# Reading a minibinder's interface with a DUF3253 protein

The binder covers a surface formed by a helix end, neighboring loops and a strand of a DUF3253 domain-containing protein from Alphaproteobacteria. This surface mixes lysines and arginines with small nonpolar side chains and exposed backbone. All structures here are computed, and every binding outcome is inferred from them rather than measured.

Target sequence: MEEKNEKSLDPIAEIILQTLERKVSVAPAEIARSLGEARRKAAEKPDAWRRFMNPVKQQMLFLAREGKIEIVRKGEVVDPEDFRGVVRMRLKVAD

Starting binder, 90 residues: DYFDLQDYSYLEMVVFLNGGAEMVVFMERNKDSADLTFFFKEGGKLKAKKQKAPKDLTLKELLKEIEKVLKKIGKKAISIEILNLERVNQ

Backbone model:
Amino acid sequence: MEEKNEKSLDPIAEIILQTLERKVSVAPAEIARSLGEARRKAAEKPDAWRRFMNPVKQQMLFLAREGKIEIVRKGEVVDPEDFRGVVRMRLKVAD
Amino acid sequence: DYFDLQDYSYLEMVVFLNGGAEMVVFMERNKDSADLTFFFKEGGKLKAKKQKAPKDLTLKELLKEIEKVLKKIGKKAISIEILNLERVNQ
Repeated sequence: MEEKNEKSLDPIAEIILQTLERKVSVAPAEIARSLGEARRKAAEKPDAWRRFMNPVKQQMLFLAREGKIEIVRKGEVVDPEDFRGVVRMRLKVAD
Repeated sequence: DYFDLQDYSYLEMVVFLNGGAEMVVFMERNKDSADLTFFFKEGGKLKAKKQKAPKDLTLKELLKEIEKVLKKIGKKAISIEILNLERVNQ
């Protein structure tokens, strides 16, 4: 049975959540590179995947604001509205 | 030979497990202990297990603690990757 939500997720958000079903954590760049690889054209530069960084980060922020994931730096949850440095995404820790 | 865990106040590593699973391990040294946190999936849910270890925890002792956790969750380590380190005197 198809589960129909009143608000459907952006495809990138779906990919983030699907990835986190398999992995403990994932960096935004990992998602961006995966998207770039899937869509790579022969004439594209090696760093063309970087165009996905902003969309992935926007979906990361959206999911964190919705309470579906945590953004972490060095294993500690950071404020989605105020963070710096290299971060990873993970699911919320279950009780 | 070159790596001595006692030189580091912080460690983050990924332990790759059989079946394509993984466990993330953090160690943070503080005044009185080395605090360990293990993140792993169980039944599709992300779990965290926290432990205290002696402040002077060695790598051999850390690997032993990792093995105990893996045995408890029925998994085997395939390989380890260190993601981040911080030295005590940096």

The binder's strands meet target residues L20 to S25, K74 to E76, and R88 to A94. Each design mutates the template, meaning the best binder so far, beginning with the starting sequence. Mutations always refer to the binder.

## Design 1

What does K41L, in strand 3, do to binding?

Result: The design is predicted to bind better, and it becomes the template. The lysine hydrogen-bonds to the backbone of target L20, E21 and K23, whereas leucine rests against target R22 and K23. Basic side chains have long hydrocarbon stems, so leucine plausibly gains a nonpolar contact while removing a positive charge from an already positive patch.

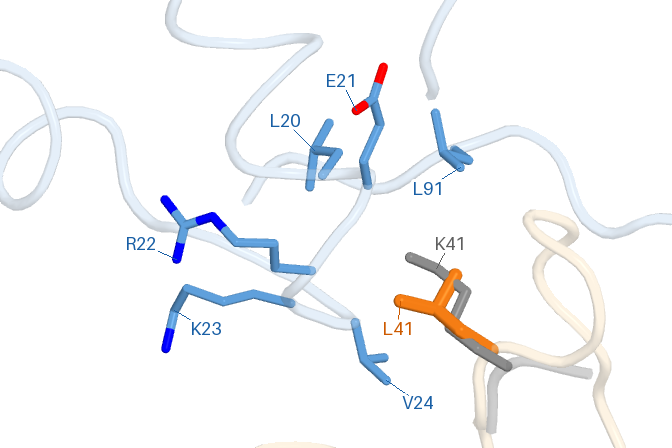
K41L beside target L20 to V24 and L91, with the old side chain gray, the new one orange and target residues blue. Throughout, dashed lines are the polar contacts of just the one model drawn; some don't hold up in repeat predictions, and the text doesn't count them.

## Design 2

How does the binder fare with L41N+L46E, in strands 3 and 4?

Result: It is predicted to bind far worse, and the template stays. No reliable binding arrangement emerges. In the template, L41 lies against target R22 and K23, while L46 nestles among target V24, R90 and L91 and forms a backbone hydrogen bond with A94. Polar replacements probably suit these contacts poorly, though either mutation could be responsible.

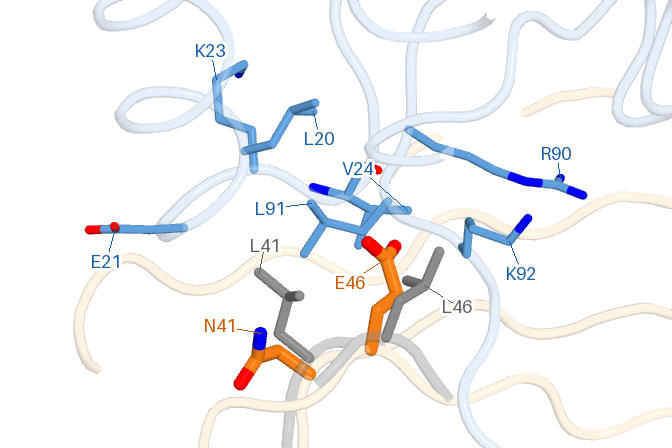
L46E+L41N laid onto the template's pose, near target K23, V24, R90 and L91.

## Design 3

What follows from F26M+L46M+K47L+E86M, across strands 2, 4 and 5?

Result: Predicted binding is worse, so the mutations are dropped. M46 keeps leucine's contacts and also reaches target K92 and V93, and binder Y10 gains a hydrogen bond to the target G75 backbone. However, M26 loses phenylalanine's contact with target K74, M86 trades a salt bridge with K74 for simple packing, and L47 only grazes A94, which lysine lay against. These losses may outweigh the gains, but no single cause is isolated.

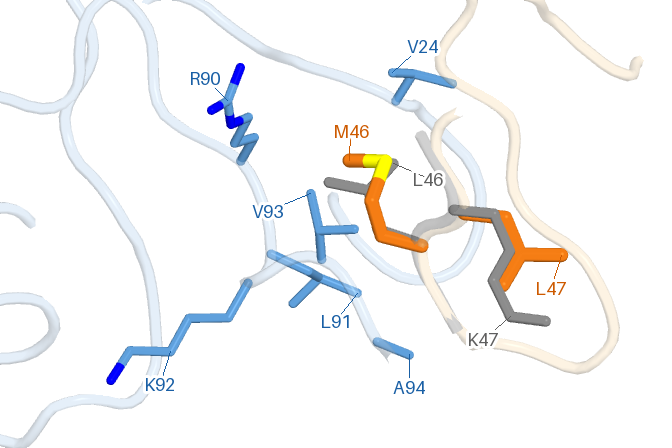
L46M+K47L with target V24 and R90 to A94.

## Design 4

What happens with L46F alone, in strand 4?

Result: This design is predicted to bind far worse and is set aside. The model no longer places the binder with confidence. Phenylalanine is hydrophobic like leucine, so the likely problem is shape: a broad, rigid ring may not fit among target V24, R90 and L91 while the backbone stays paired with A94.

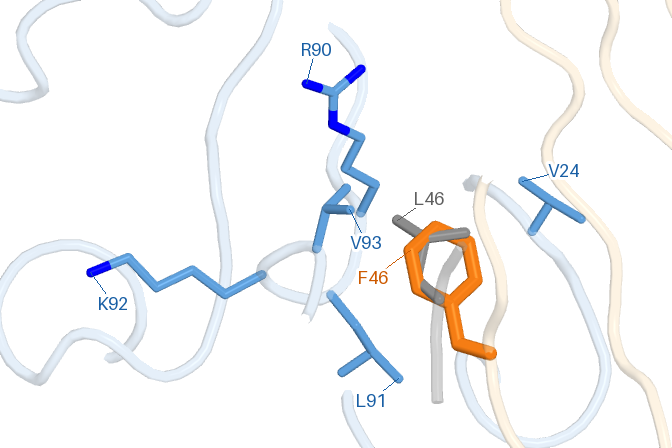
L46F beside target V24 and R90 to V93.

## Design 5

What is the effect of E22A, in strand 2?

Result: The binder is predicted to bind far worse, and the template keeps E22. No dependable pose is found. The glutamate lies against target K23 and V24, makes a salt bridge with K23 and hydrogen-bonds to the V24 backbone. Alanine has neither the reach nor the polar tip for this, which suggests that E22 anchors the interface.

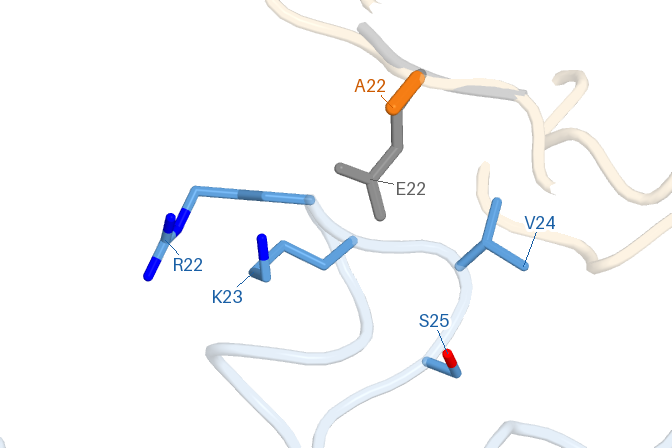
E22A laid onto the template's pose, beside target R22 to S25.

## Design 6

How does F26T+F40Y, in strands 2 and 3, compare?

Result: Predicted binding is about the same, and the template stands. Threonine gives up the ring's packing on target K74 and G75, while binder Y10 picks up a hydrogen bond to the G75 backbone. Position 40 only brushes target V24 with either ring. F26 appears dispensable, or else its loss is compensated.

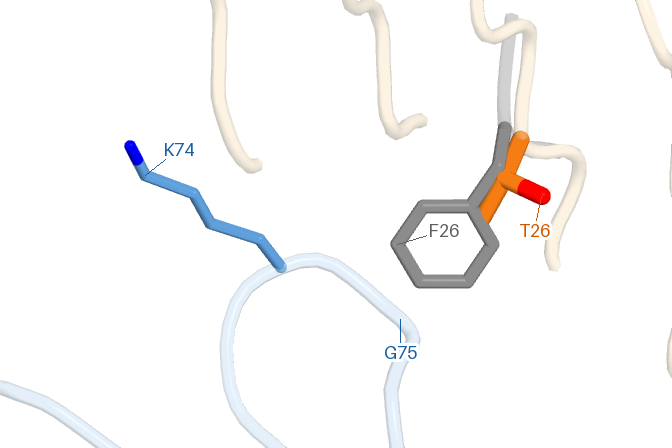
F26T near target K74 and G75.

## Design 7

What does F39L+N84D, in strands 3 and 5, change?

Result: The pair is predicted to bind better, and both mutations enter the template. L39 retains contact with target V24 and R90 but lets go of V93. Position 84, previously without a stable contact, now brings an aspartate just within reach of target K74. A better fit at 39 or charge attraction at 84 could explain the gain, and this design cannot separate them.

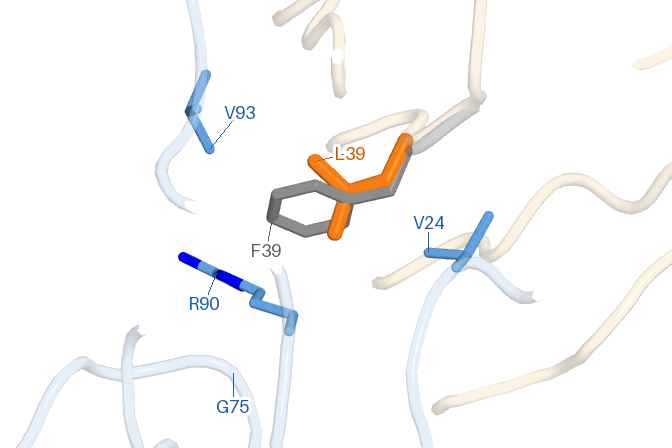
F39L with target V24, G75, R90 and V93.

## Design 8

Where does E22R+F26A+L39F+L46Y, in strands 2 to 4, leave the binder?

Result: It is predicted to bind far worse and is discarded. Its placement on the target becomes uncertain. R22 puts a positive charge where glutamate paired with target K23, and Y46 introduces a ring where phenylalanine already fared poorly. Either could suffice. The design also removes the ring that touches target G75 and reverses the earlier mutation at 39.

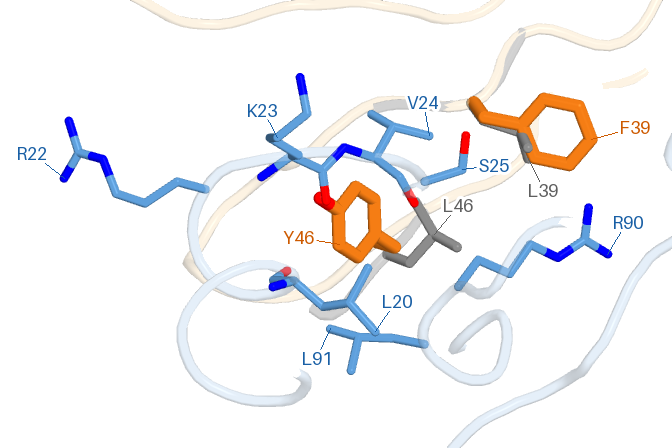
L46Y+L39F laid onto the template's pose, near target K23, V24, R90 and L91.

## Design 9

What comes of L39M+L46I, in strands 3 and 4?

Result: The prediction is for worse binding, so both leucines remain. Each replacement loses contact with target V24 while keeping R90. I46 also holds on to target L91 and V93 and adds a backbone hydrogen bond with K92 to the one with A94. Packing around target V24 may matter more than that extra bond.

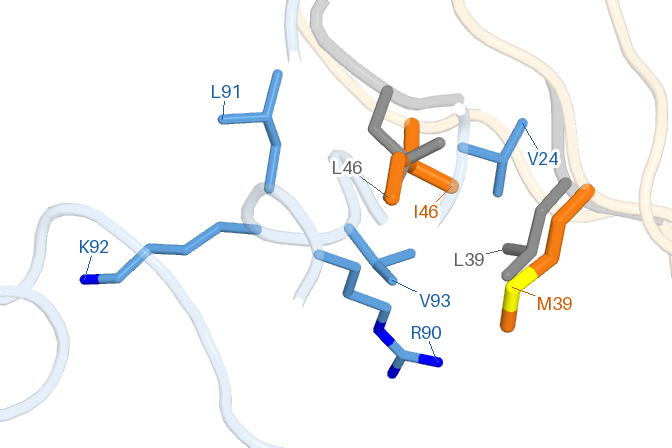
L46I+L39M with target V24 and R90 to V93.

## Design 10

How does F26E+E28K+K76T+L85T, in strand 2, a loop and strand 5, perform?

Result: This combination is predicted to bind better, and it is the new template. E26 exchanges packing on target G75 for a salt bridge with R90. K28 replaces a like-charge approach to target E76 with a salt bridge, and hydrogen-bonds to the K74 backbone. The backbone of T85 now hydrogen-bonds to target K74, while binder position 76 makes no lasting contact before or after.

Nearby, binder D84 forms a salt bridge with target K74, Y10 settles against G75 and E22 against V24. Y10 loses a hydrogen bond to the K74 backbone, and L39 withdraws from target V24 and R90. Better charge matching is a reasonable explanation, but the credit belongs to the group.

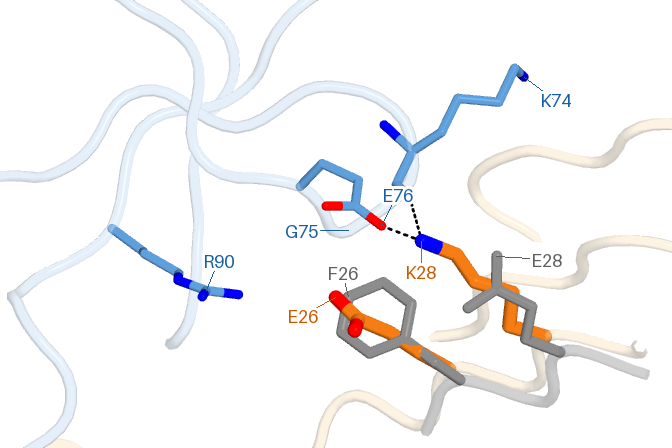
E28K+F26E with target K74, G75, E76 and R90.

## Design 11

What does M23I, in strand 2, do?

Result: The design is predicted to bind about as well as the template, which is retained. Neither side chain engages the target steadily. Elsewhere, binder D84 gains packing on target K74 and L46 loses it on V24, so losing that one contact need not be costly.

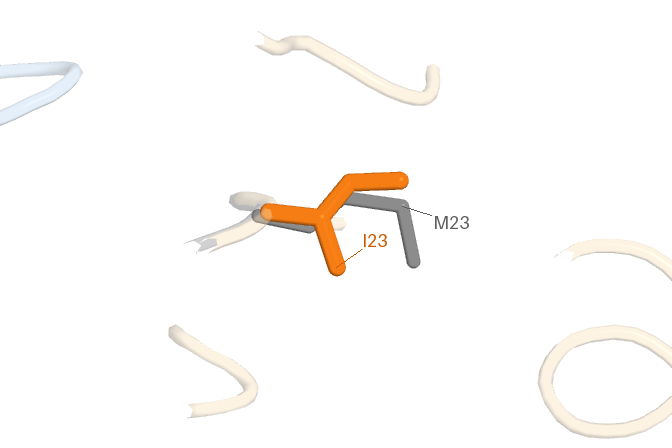
M23I, with no target residue close enough to be drawn.

## Design 12

What is the outcome of E12K+A48S, in strands 1 and 4?

Result: The binder is predicted to bind far worse, and neither mutation is kept. E12 only skims target S25 and R88, but lysine brings a like charge close to R88. S48 sits more closely against target V93 than alanine does. Meanwhile, binder Y10 loses its packing and hydrogen bond with target G75, and E22 loses its salt bridge with K23. Repulsion from R88 may unsettle these contacts, although A48S could contribute.

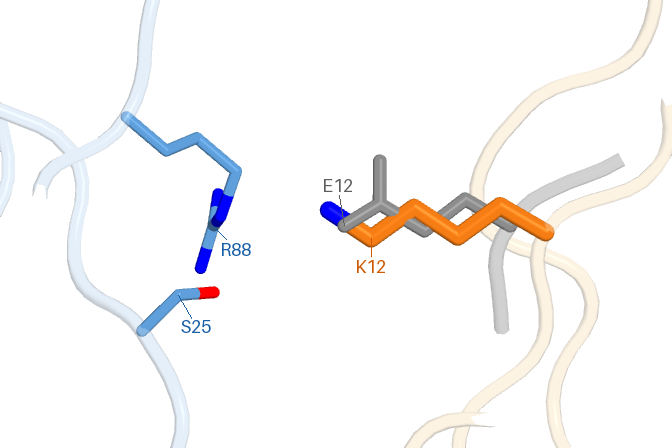
E12K near target S25 and R88.

## Design 13

How does D7K+F40Y, in a loop and strand 3, affect binding?

Result: Little changes in the prediction, and the template carries on. Position 7 has no persistent target contact with either charge, and position 40 still just grazes target V24. Charge reversal seems to matter little away from the interface.

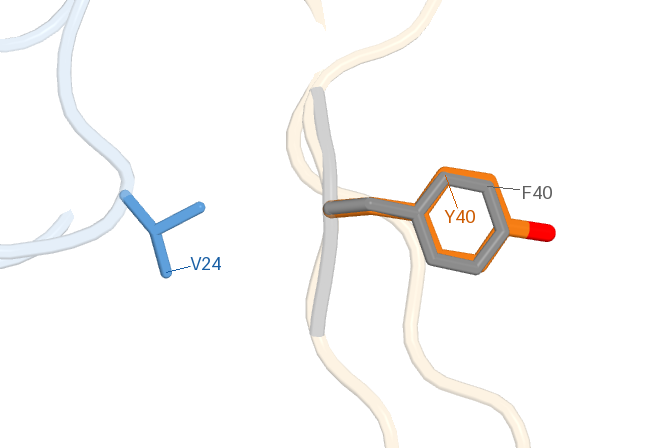
F40Y beside target V24.

## Design 14

What happens with Y10H+E12Q+E22Y+A48Y, in strands 1, 2 and 4?

Result: Far worse binding is predicted, and the design is dropped. The model finds no convincing docked position. Y22 cannot form glutamate's salt bridge with target K23, a loss consistent with E22A. The mutations also replace Y10, which lies on target K74 and G75, remove a negative charge near R88 and add bulk near V93. Their separate effects are unknown.

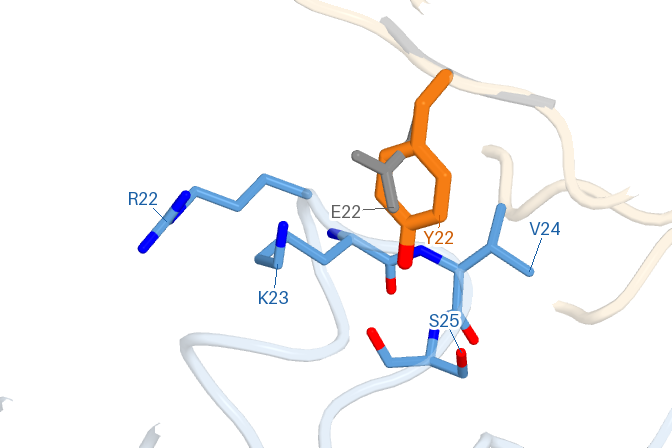
E22Y laid onto the template's pose, beside target R22 to S25.

## Design 15

How does F40Y+Q51K, in strands 3 and 4, fare?

Result: It comes out roughly level in predicted binding and is not adopted. Y40 again makes only glancing contact with target V24, and position 51 has no steady partner as glutamine or lysine. Binder E22 loses its packing on target V24 but keeps its polar contacts, which may be the more important ones.

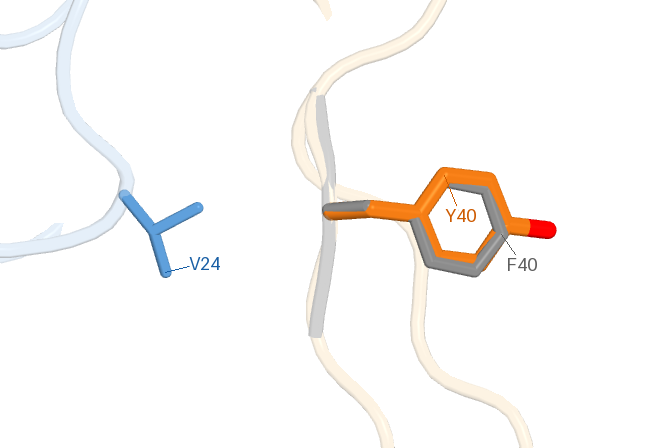
F40Y next to target V24.

## Design 16

What follows from D32N+K64V, in a loop and helix 1?

Result: Predicted binding is essentially unchanged, as is the template. Neither position holds a contact with the target before or after, which probably explains why removing their charges has little effect.

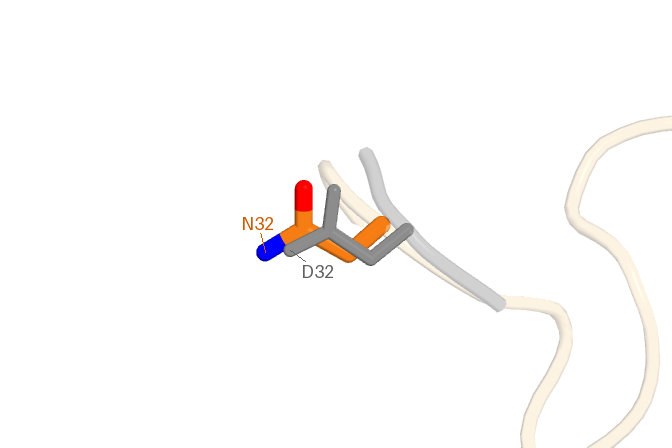
D32N, with no target residue near enough to be shown.

## Design 17

What does Y10Q+L41Q+K45R+L46S, in strands 1, 3 and 4, do?

Result: The design is predicted to bind far worse, and the template stays. No trustworthy pose remains. Polar side chains replace L41, which lies along target R22 to V24, and L46, which meets target V24, R90, L91 and V93. Q10 removes the ring from target K74 and G75, while R45 is a milder change beside A94. Lost nonpolar packing is a likely cause, as in design 2.

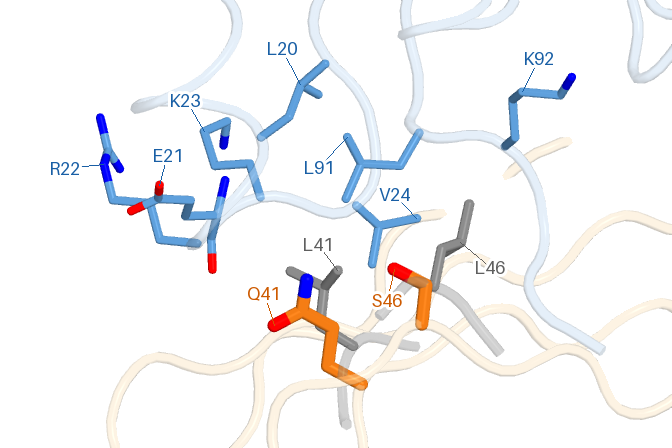
L46S+L41Q laid onto the template's pose, near target R22, K23, V24 and L91.

## What this target wants

The best binder is design 10, carrying F26E+E28K+F39L+K41L+K76T+N84D+L85T. It is predicted to bind far better than the start, with a confidently modelled interface.

Final sequence: DYFDLQDYSYLEMVVFLNGGAEMVVEMKRNKDSADLTFLFLEGGKLKAKKQKAPKDLTLKELLKEIEKVLKKIGKTAISIEILDTERVNQ

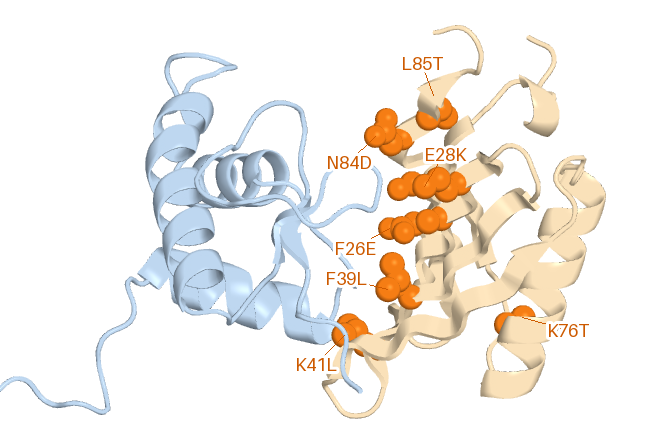
The whole final complex, with the target pale blue, the binder pale orange and side chains that differ from the start as orange spheres.

The predictions favor glutamate at binder position 22, pairing with target K23 and the V24 backbone. They favor leucine at 41, along target R22 to V24, and at 46, among V24, R90, L91 and V93, with its backbone bonded to A94. These positions have the clearest support because each has a single mutation behind it.

Around them, the predictions favor matched charges, though these were tested only in groups: binder E26 with target R90, K28 with E76, and D84 with K74. Binder Y10, T85 and E86 also engage the target's K74 loop. Binder V24 meets target V24, L83 meets R88, and K45 and K47 lie against A94.

The predictions disfavor losing the acid at 22 or placing an aromatic ring at 46. Combined mutations also warn against polar residues at 41 and 46, and against a positive charge at 12, near target R88. The substitutions tried at binder positions 7, 23, 32, 40, 51 and 64 make little predicted difference.